# A nanobody against a bacterial glyoxalase-family protein

The surface this nanobody covered, on a bacterial glyoxalase/bleomycin resistance protein/dioxygenase, consisted of strands rich in aromatic and aliphatic side chains, bordered by proline-containing loops. All structures and outcomes here were computed rather than measured, so they are plausible but untested predictions.

Target sequence: MGSPFTTSGALSWHELTSNHCEDSITFYGEVFGWEFKTIHLGHGPYHIIENQGVAIGGITPNPCPKQTSHWTGYITVEDVDSVAIKAKSLGGELLYGPEDIPRVGRFCWIKDPQGAIIAAISYLKSAVDDDNKTV

Starting nanobody: QVQLQESGGGLVQPGGSLRLSCIASGRTSGIRSNGWFRQVPGKERTFVSGIDLFLDDTYYVNSVKGRFTISRDRAKNTVYLQMNSLKPEDTAVYYCAAVLPLFSGGYWGQGTQVTVSS

Folding the sequences together gives this model.
Amino acid sequence: MGSPFTTSGALSWHELTSNHCEDSITFYGEVFGWEFKTIHLGHGPYHIIENQGVAIGGITPNPCPKQTSHWTGYITVEDVDSVAIKAKSLGGELLYGPEDIPRVGRFCWIKDPQGAIIAAISYLKSAVDDDNKTV
Amino acid sequence: QVQLQESGGGLVQPGGSLRLSCIASGRTSGIRSNGWFRQVPGKERTFVSGIDLFLDDTYYVNSVKGRFTISRDRAKNTVYLQMNSLKPEDTAVYYCAAVLPLFSGGYWGQGTQVTVSS
């Protein structure tokens, strides 16, 4: 069984949009024993979530704090464009994309017919073979 | 990278109006959300209004509800804050913020001064 970044249908990245990132880091560090690596993108922090040295997600600040803090899951797929077409044909809505992320891959956000949100992502081989999810 | 530039601040009398603009440049595709915050000297930034661009939902702090309106122009990568019925307590430096998903974090502009006085 391959890594979640190459296994079609696997949940490979979990991104928390948080109203209070430092408090979230403390909470999830205590609850799940996760570790965090903060990277700086020249304009603000992104907190990579690591479990036993493996990057599994990130925490980013929420610029709309009246919106409740929430997680977004990313499902690995082989072809994001085909998934987007299929999701729409089954009553889903594309909230964003498909769109490329330089050096990472291609993604879209989907609202299912029941109103739940999930994302699909296809990773570039170089992003998977490298030290994954570090910028 | 994303750069945010606020404009539209100034001096206005109580009851007046201003329209703030937040123009995004650089890697602007995929901006998930924009927020407007304001800061009075000696105090922390506080939320004013925001828009989730994926869901097209808008949010307001209670003190500005009904007076301020957030909107967007997708073609110009611009988010606006229309500020009507301005009060002296709205005096602050107004900052635009943005977040993008996946390894992008949050971004802030440099701020624009709004002064409401007679």
């Amino acid at each position: 069984m391959g890594s979640p970044f190459t296994t079609s249908g696997a949940l490979s990245w979990h991104e928390l949009t948080s109203n209070h990132c430092e408090d979230s880091i403390t909470f999830y560090g205590e609850v799940f024993g996760w570790e965090f690596k903060t990277i700086h993108l020249g304009h603000g922090p992104y907190h990579i979530i690591e479990n036993q040295g493996v990057a599994i997600g990130g925490i980013t600040p929420n610029p709309c704090p009246k919106q409740t803090s929430h997680w977004t899951g990313y499902i690995t797929v082989e072809d994001v464009d085909s998934v987007a077409i299929k999701a729409k044909s089954l009553g889903g809505e594309l909230l964003y994309g498909p769109e490329d992320i330089p050096r990472v891959g291609r993604f879209c956000w989907i609202k299912d017919p029941q109103g739940a949100i999930i994302a699909a992502i296809s990773y570039l081989k170089s992003a998977v073979d490298d030290d994954n999810k570090t910028v | 990278q994303v750069q945010l530039q606020e404009s539209g601040g100034g001096l206005v009398q109580p009851g007046g109006s201003l329209r703030l603009s937040c123009i995004a440049s650089g890697r602007t595709s995929g901006i998930r959300s924009n927020g407007w915050f304001r800061q009075v000297p000696g105090k922390e930034r506080t939320f004013v209004s925001g828009i989730d661009l994926f869901l097209d939902d808008t949010y307001y702090v209670n003190s500005v509800k009904g007076r301020f309106t957030i909107s967007r122009d997708r073609a110009k990568n611009t988010v606006y804050l229309q500020m009507n019925s301005l009060k002296p307590e709205d005096t602050a430096v107004y900052y635009c913020a943005a977040v993008l998903p996946l390894f992008s974090g949050g971004y802030w502009g440099q701020g624009t001064q709004v002064t409401v006085s007679s």

Numbering is sequential along each chain rather than following an antibody scheme. At the start, CDR3 laid L102 and F103 around target W13, while CDR1 and CDR2 reached target Y96 and W109. Binder F37, F47 and Y59 lined the target's P63–Q67 loop.

## CDR1 and CDR3 across the strands

The first trial, G30T/G105W, ranked far lower than the start. Binder G30 had made a backbone hydrogen bond to target Y96, and G105 had grazed target L41, P45, Y46 and T60. Either site may have lacked room for a side chain, but the variant could not be placed reliably.

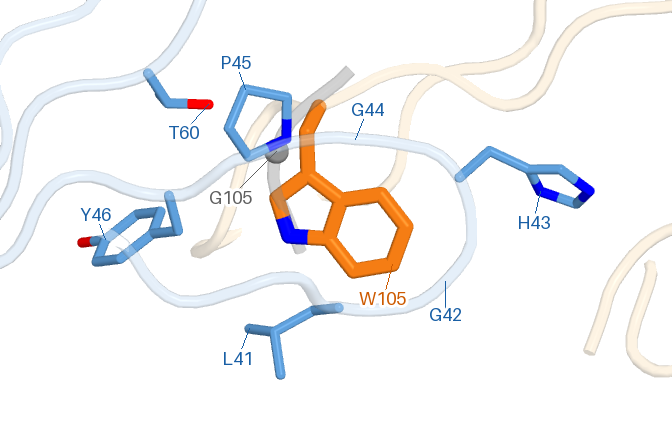
G105W near target L41, P45, Y46 and T60, with the old side chain gray, the new one orange and target residues blue. Throughout, dashed lines are the polar contacts of just the one model drawn; the description keeps to bonds found in a majority of the models.

R32E/S33E/S104W was predicted to impair binding severely. Binder R32 had hydrogen-bonded to target H70 and rested against W109, S33 had met target P63, and S104 had brushed target L41 and Y46. The added negative charge or the bulky indole could have been responsible, and no dependable pose emerged to distinguish them.

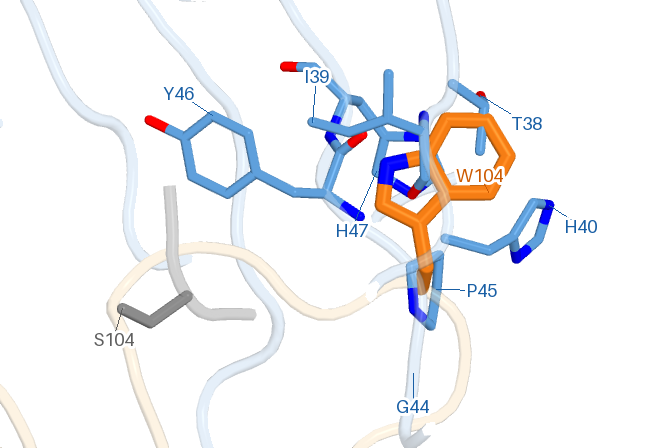
S104W laid onto the earlier pose, near target H40, P45 and Y46.

L102P/Y107F ranked higher and became the working design. Proline kept the leucine's contacts with target Y74, I101 and F107, while target I121 and the backbone hydrogen bond to E15 passed to binder F103, which still covered W13. Binder F107 sat more closely against target H43. CDR3 may have settled into a better fit, though neither substitution was tested alone.

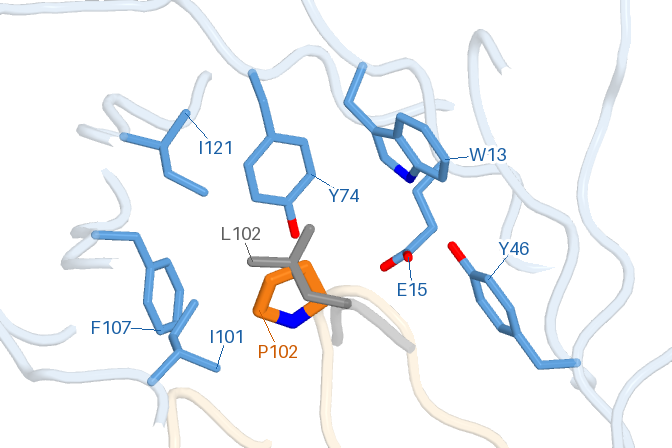
L102P among target W13, E15, Y74, I101 and F107.

## The flanks at target W109 and the P63–Q67 loop

R27S/R32G/Y59V was expected to hurt greatly. Binder R27 had lain against target E99, R32 against W109, and Y59 along C64, K66 and Q67. Shortening them together probably removed support from both flanks, and the model found no convincing placement.

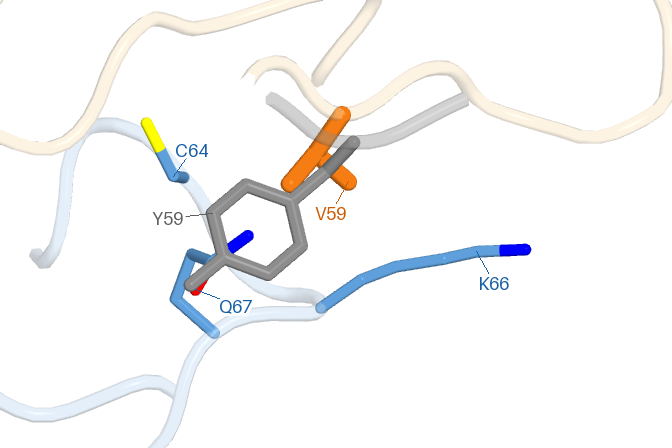
Y59V beside target C64, K66 and Q67.

S29Y/N34L/F54N also ranked far lower, with an uncertain pose. Binder S29 had formed a backbone hydrogen bond to target Y96, N34 had skimmed P63 and C64, and F54 had covered L95, W109 and I117. A small polar asparagine seems poorly suited to that last, hydrophobic patch, although the enlarged CDR1 residues may also have mattered.

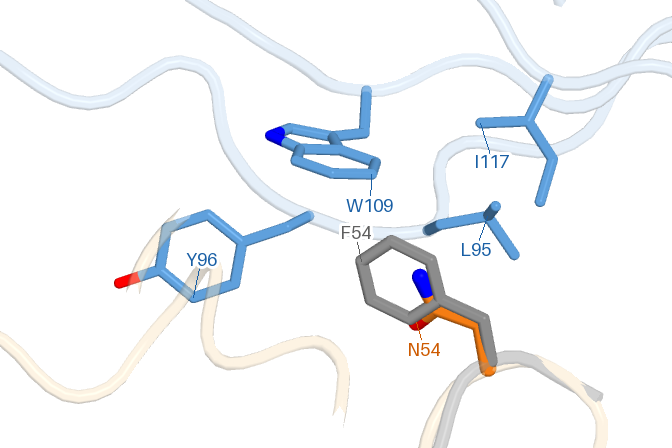
F54N laid onto the earlier pose, by target L95, Y96, W109 and I117.

V99L/F103G/F107Y left the ranking about level and was not kept. Binder L99 added target T17 to the valine's contacts with T60 and P63, and Y107 stayed against H43. G103 retained the backbone hydrogen bond to target E15 but gave up W13, V104 and I121. Gains may have offset the missing ring, or the ring may have contributed little.

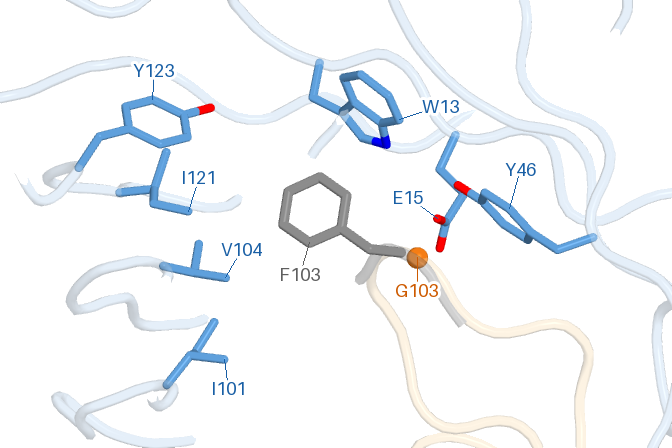
F103G near target W13, E15, V104 and I121.

## CDR3 and its neighbours, from target H43 to W109

G106T alone was predicted to diminish binding sharply. The binder's glycine had made only glancing contact with target H43, G44, T60 and P61, whereas threonine hydrogen-bonded to the P61 backbone. Elsewhere, binder S33 lost its hydrogen bond to target Q67, D52 its packing there, and F54 its contact with I117. Fitting the threonine may have come at their expense.

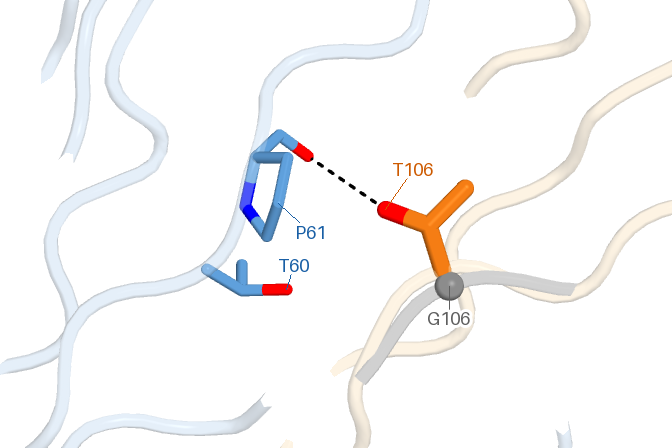
G106T beside target T60 and P61.

S33W/P101V/F107Y was predicted to improve binding and was carried forward. Binder W33 exchanged the serine's hydrogen bond to target Q67 for contact spanning P63 and C64, plausibly because an indole lies well against proline. V101 stayed on target W109, and the restored Y107 moved from H43 to L41 and G42. Framework N62 also gained a hydrogen bond to target K66. No single substitution can be given the credit.

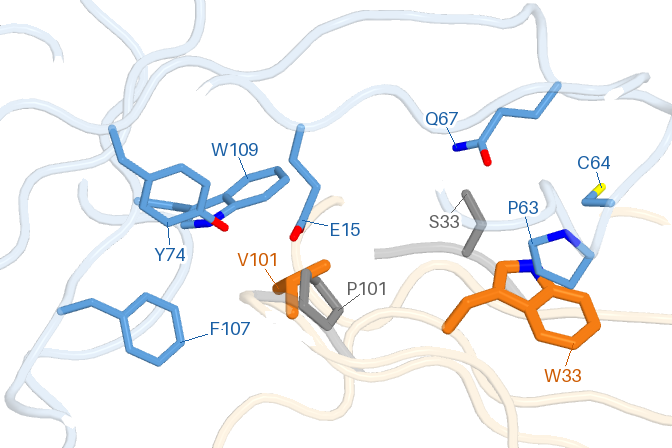
S33W and P101V with target P63, C64, Q67 and W109.

F54Y/P102I/G105P ranked far below this working design. Binder F54 had contacted target Y96 and W109, P102 had nestled among Y74, I101 and F107, and G105 had lightly met P45, Y46 and T60. Proline in place of glycine could have distorted CDR3, but without a trustworthy pose the cause remained open.

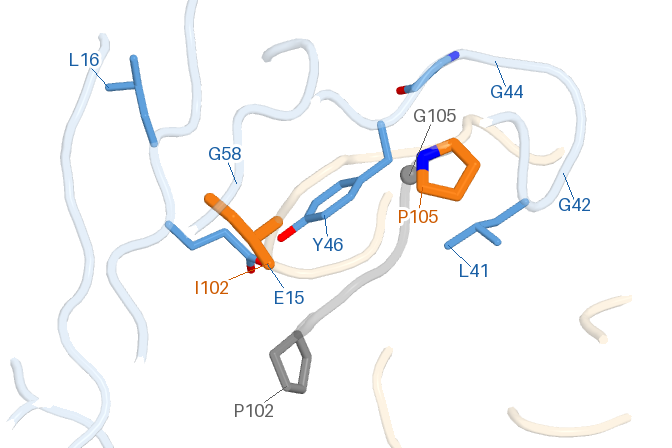
P102I and G105P laid onto the earlier pose, near target E15, L41, P45 and Y46.

G106T, tried on the W33/V101/Y107 background, ranked higher and joined the working design. Here the binder's glycine already shared a main-chain hydrogen bond with target H43, which threonine preserved, while binder Y107 lost contact with target L41. These contacts do not explain the gain. The reversal from its earlier trial suggests that the intervening substitutions had seated the loop differently.

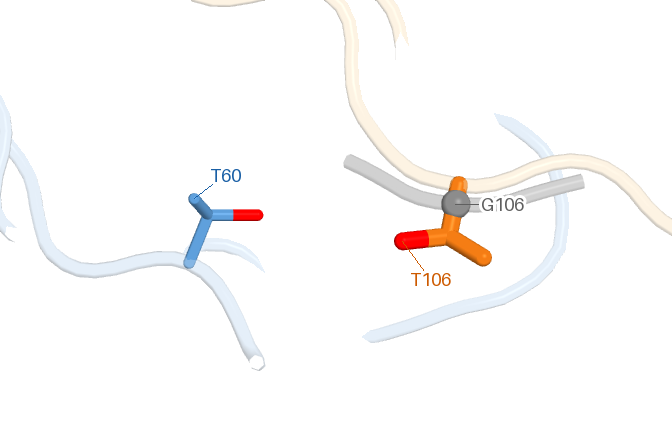
G106T next to target T60.

D52Q/G105P was expected to hurt badly and gave no credible placement. Binder D52 had hydrogen-bonded to target Q67, and G105 had just reached L41. Glutamine may have been too long to keep that bond, or proline too restrictive for the CDR3 backbone.

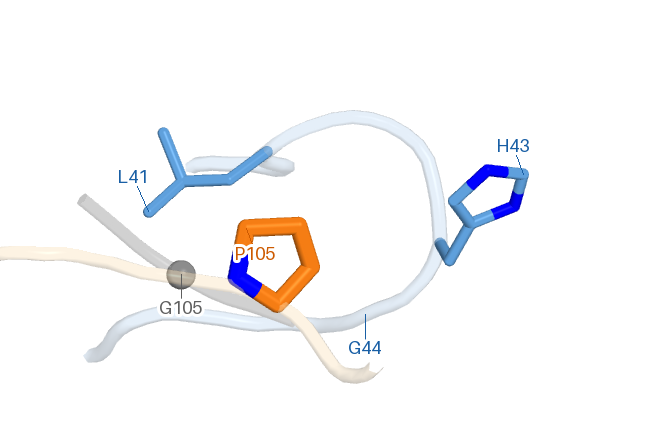
G105P near target L41, H43 and G44.

## The aromatic surface and the E99–P102 edge

R27L ranked far lower. The binder's arginine had leaned on target P102, whereas leucine found no lasting partner. Binder S29 lost target E99 and D100, and G30 lost its backbone hydrogen bond to Y96. New contacts through binder F47 and F54 did not compensate, suggesting that the long, charged arginine helped position CDR1 along this acidic edge.

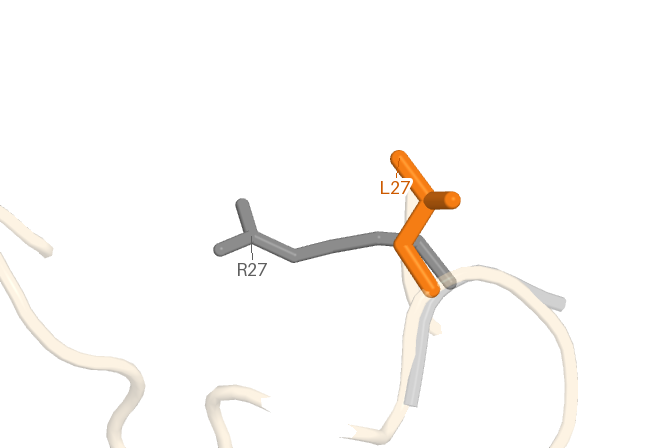
R27L with the old binder laid onto the new pose and no target residue close enough to draw.

A steep drop in predicted binding followed F54L/V101I/G105E. Binder F54 and V101 had both touched target W109, with F54 also on Y96, and G105 had lain at the fringe of L41. The pose was unresolved, leaving the lost ring, the extra bulk and the new charge all as possible causes.

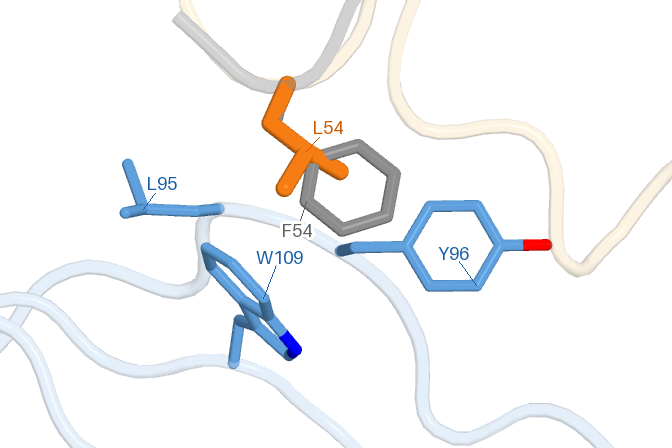
F54L laid onto the earlier pose, by target L95, Y96 and W109.

F103Y made little difference to the ranking and was not adopted. The binder's phenylalanine had contacted target W13, Y46, V104, I121 and V135, with a backbone hydrogen bond to E15. Tyrosine lay instead against L41, Y46, T60 and P61. Its hydroxyl may have disfavored the hydrophobic site, with the neighbouring surface offering a comparable alternative.

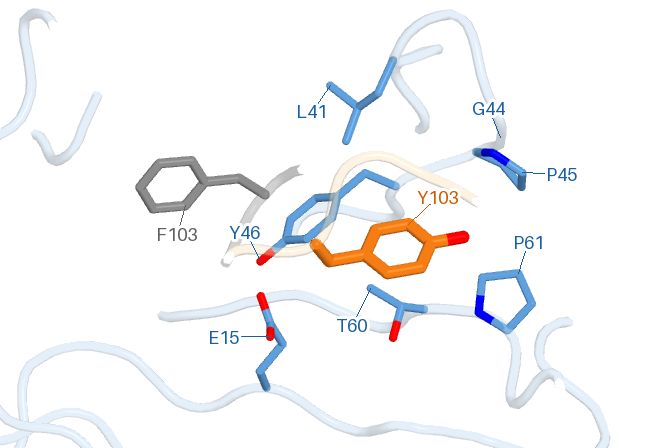
F103Y near target L41, Y46, T60 and P61, with the old binder laid onto the new pose.

## The bordering loops and the CDR3 tip

Y59A was predicted to impair binding greatly. The binder's tyrosine had stretched along target C64, K66 and Q67, but alanine reached only K66, and the pose shifted. Since this was a lone substitution, the broad ring appeared important for seating the nanobody, even though binder W33 picked up target P65 and Q67.

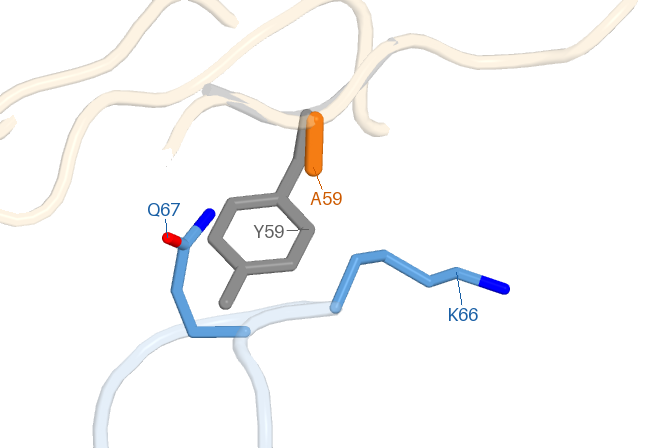
Y59A beside target K66 and Q67, with the old binder laid onto the new pose.

T106R ranked far lower too. The main-chain hydrogen bond to target H43 survived, while binder R27 lost target P102 and S29 lost E99 and D100. A long cationic side chain may have fitted poorly, but the same CDR1 losses had accompanied F103Y without penalty, so the contacts do not account for the drop.

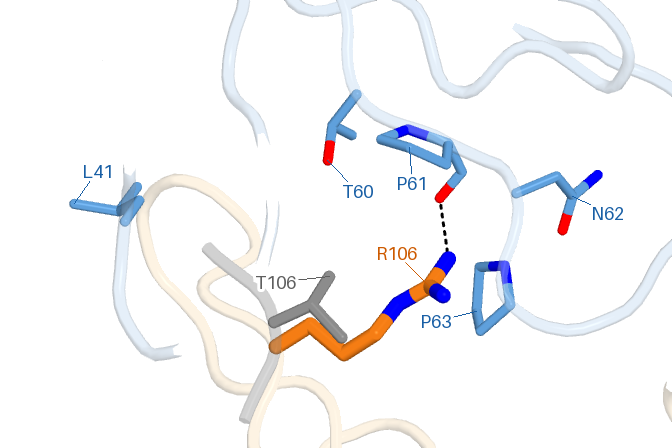
T106R among target L41, T60, P61, N62 and P63.

V101F/F103H was expected to hurt substantially. Binder F101 spread from target W109 onto Y96 and F107, while H103 left the hydrophobic site and the E15 bond, retaining only a faint contact with H43. The pose shifted as well. Since position 103 had tolerated other changes, crowding at 101 is plausible, though histidine cannot be cleared.

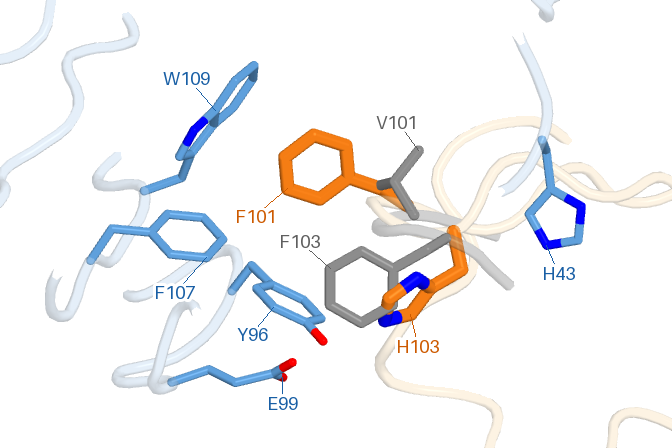
V101F and F103H with target H43, Y96, F107 and W109, the old binder laid onto the new pose.

P102T left predicted binding essentially unchanged, and the working design kept its proline. In a shifted pose, threonine held target F107 and traded Y74 and I101 for Y96. Binder R27 formed a salt bridge with target E99, which may have balanced the lost contacts.

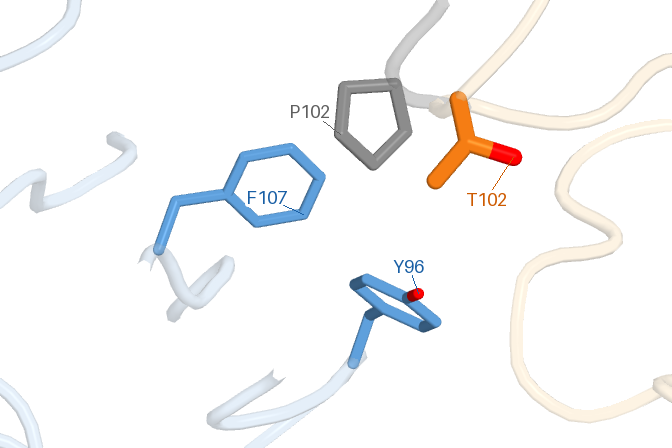
P102T by target Y96 and F107, with the old binder laid onto the new pose.

## The interface as a whole

The best design came from the tenth trial and carried S33W/P101V/L102P/G106T, with position 107 back at tyrosine. It ranked far higher than the start, and its interface was predicted with confidence.

Final nanobody: QVQLQESGGGLVQPGGSLRLSCIASGRTSGIRWNGWFRQVPGKERTFVSGIDLFLDDTYYVNSVKGRFTISRDRAKNTVYLQMNSLKPEDTAVYYCAAVLVPFSGTYWGQGTQVTVSS

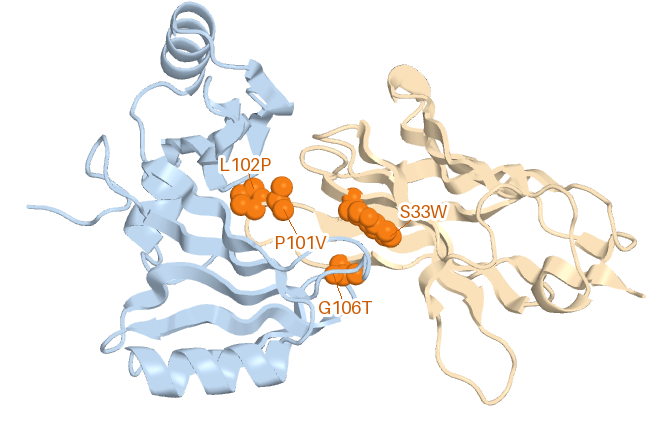
The whole final complex, with the target pale blue, the binder pale orange and side chains that differ from the start as orange spheres.

The predictions favor aromatic cover for the target's P63–Q67 loop, supplied by binder W33, F37, F47 and Y59, with hydrogen bonds from D52 and N62. The evidence is most direct for tyrosine at 59 and, on the other flank, arginine at 27. Around target Y96 and W109, the favored design retained binder G30, R32 and F54, though these were only changed in combinations.

In CDR3, the predictions favor compact side chains: valine at 101, and proline or threonine at 102. Phenylalanine or tyrosine served at 103. Threonine at 106 is expected to help with W33/V101/Y107 in place, having ranked far lower without them.

The predictions argue against trimming binder Y59, putting leucine at 27 or arginine at 106, and pairing F101 with H103. Binder G105 is also best left alone, since every variant that replaced it ranked far lower, although each carried other substitutions too.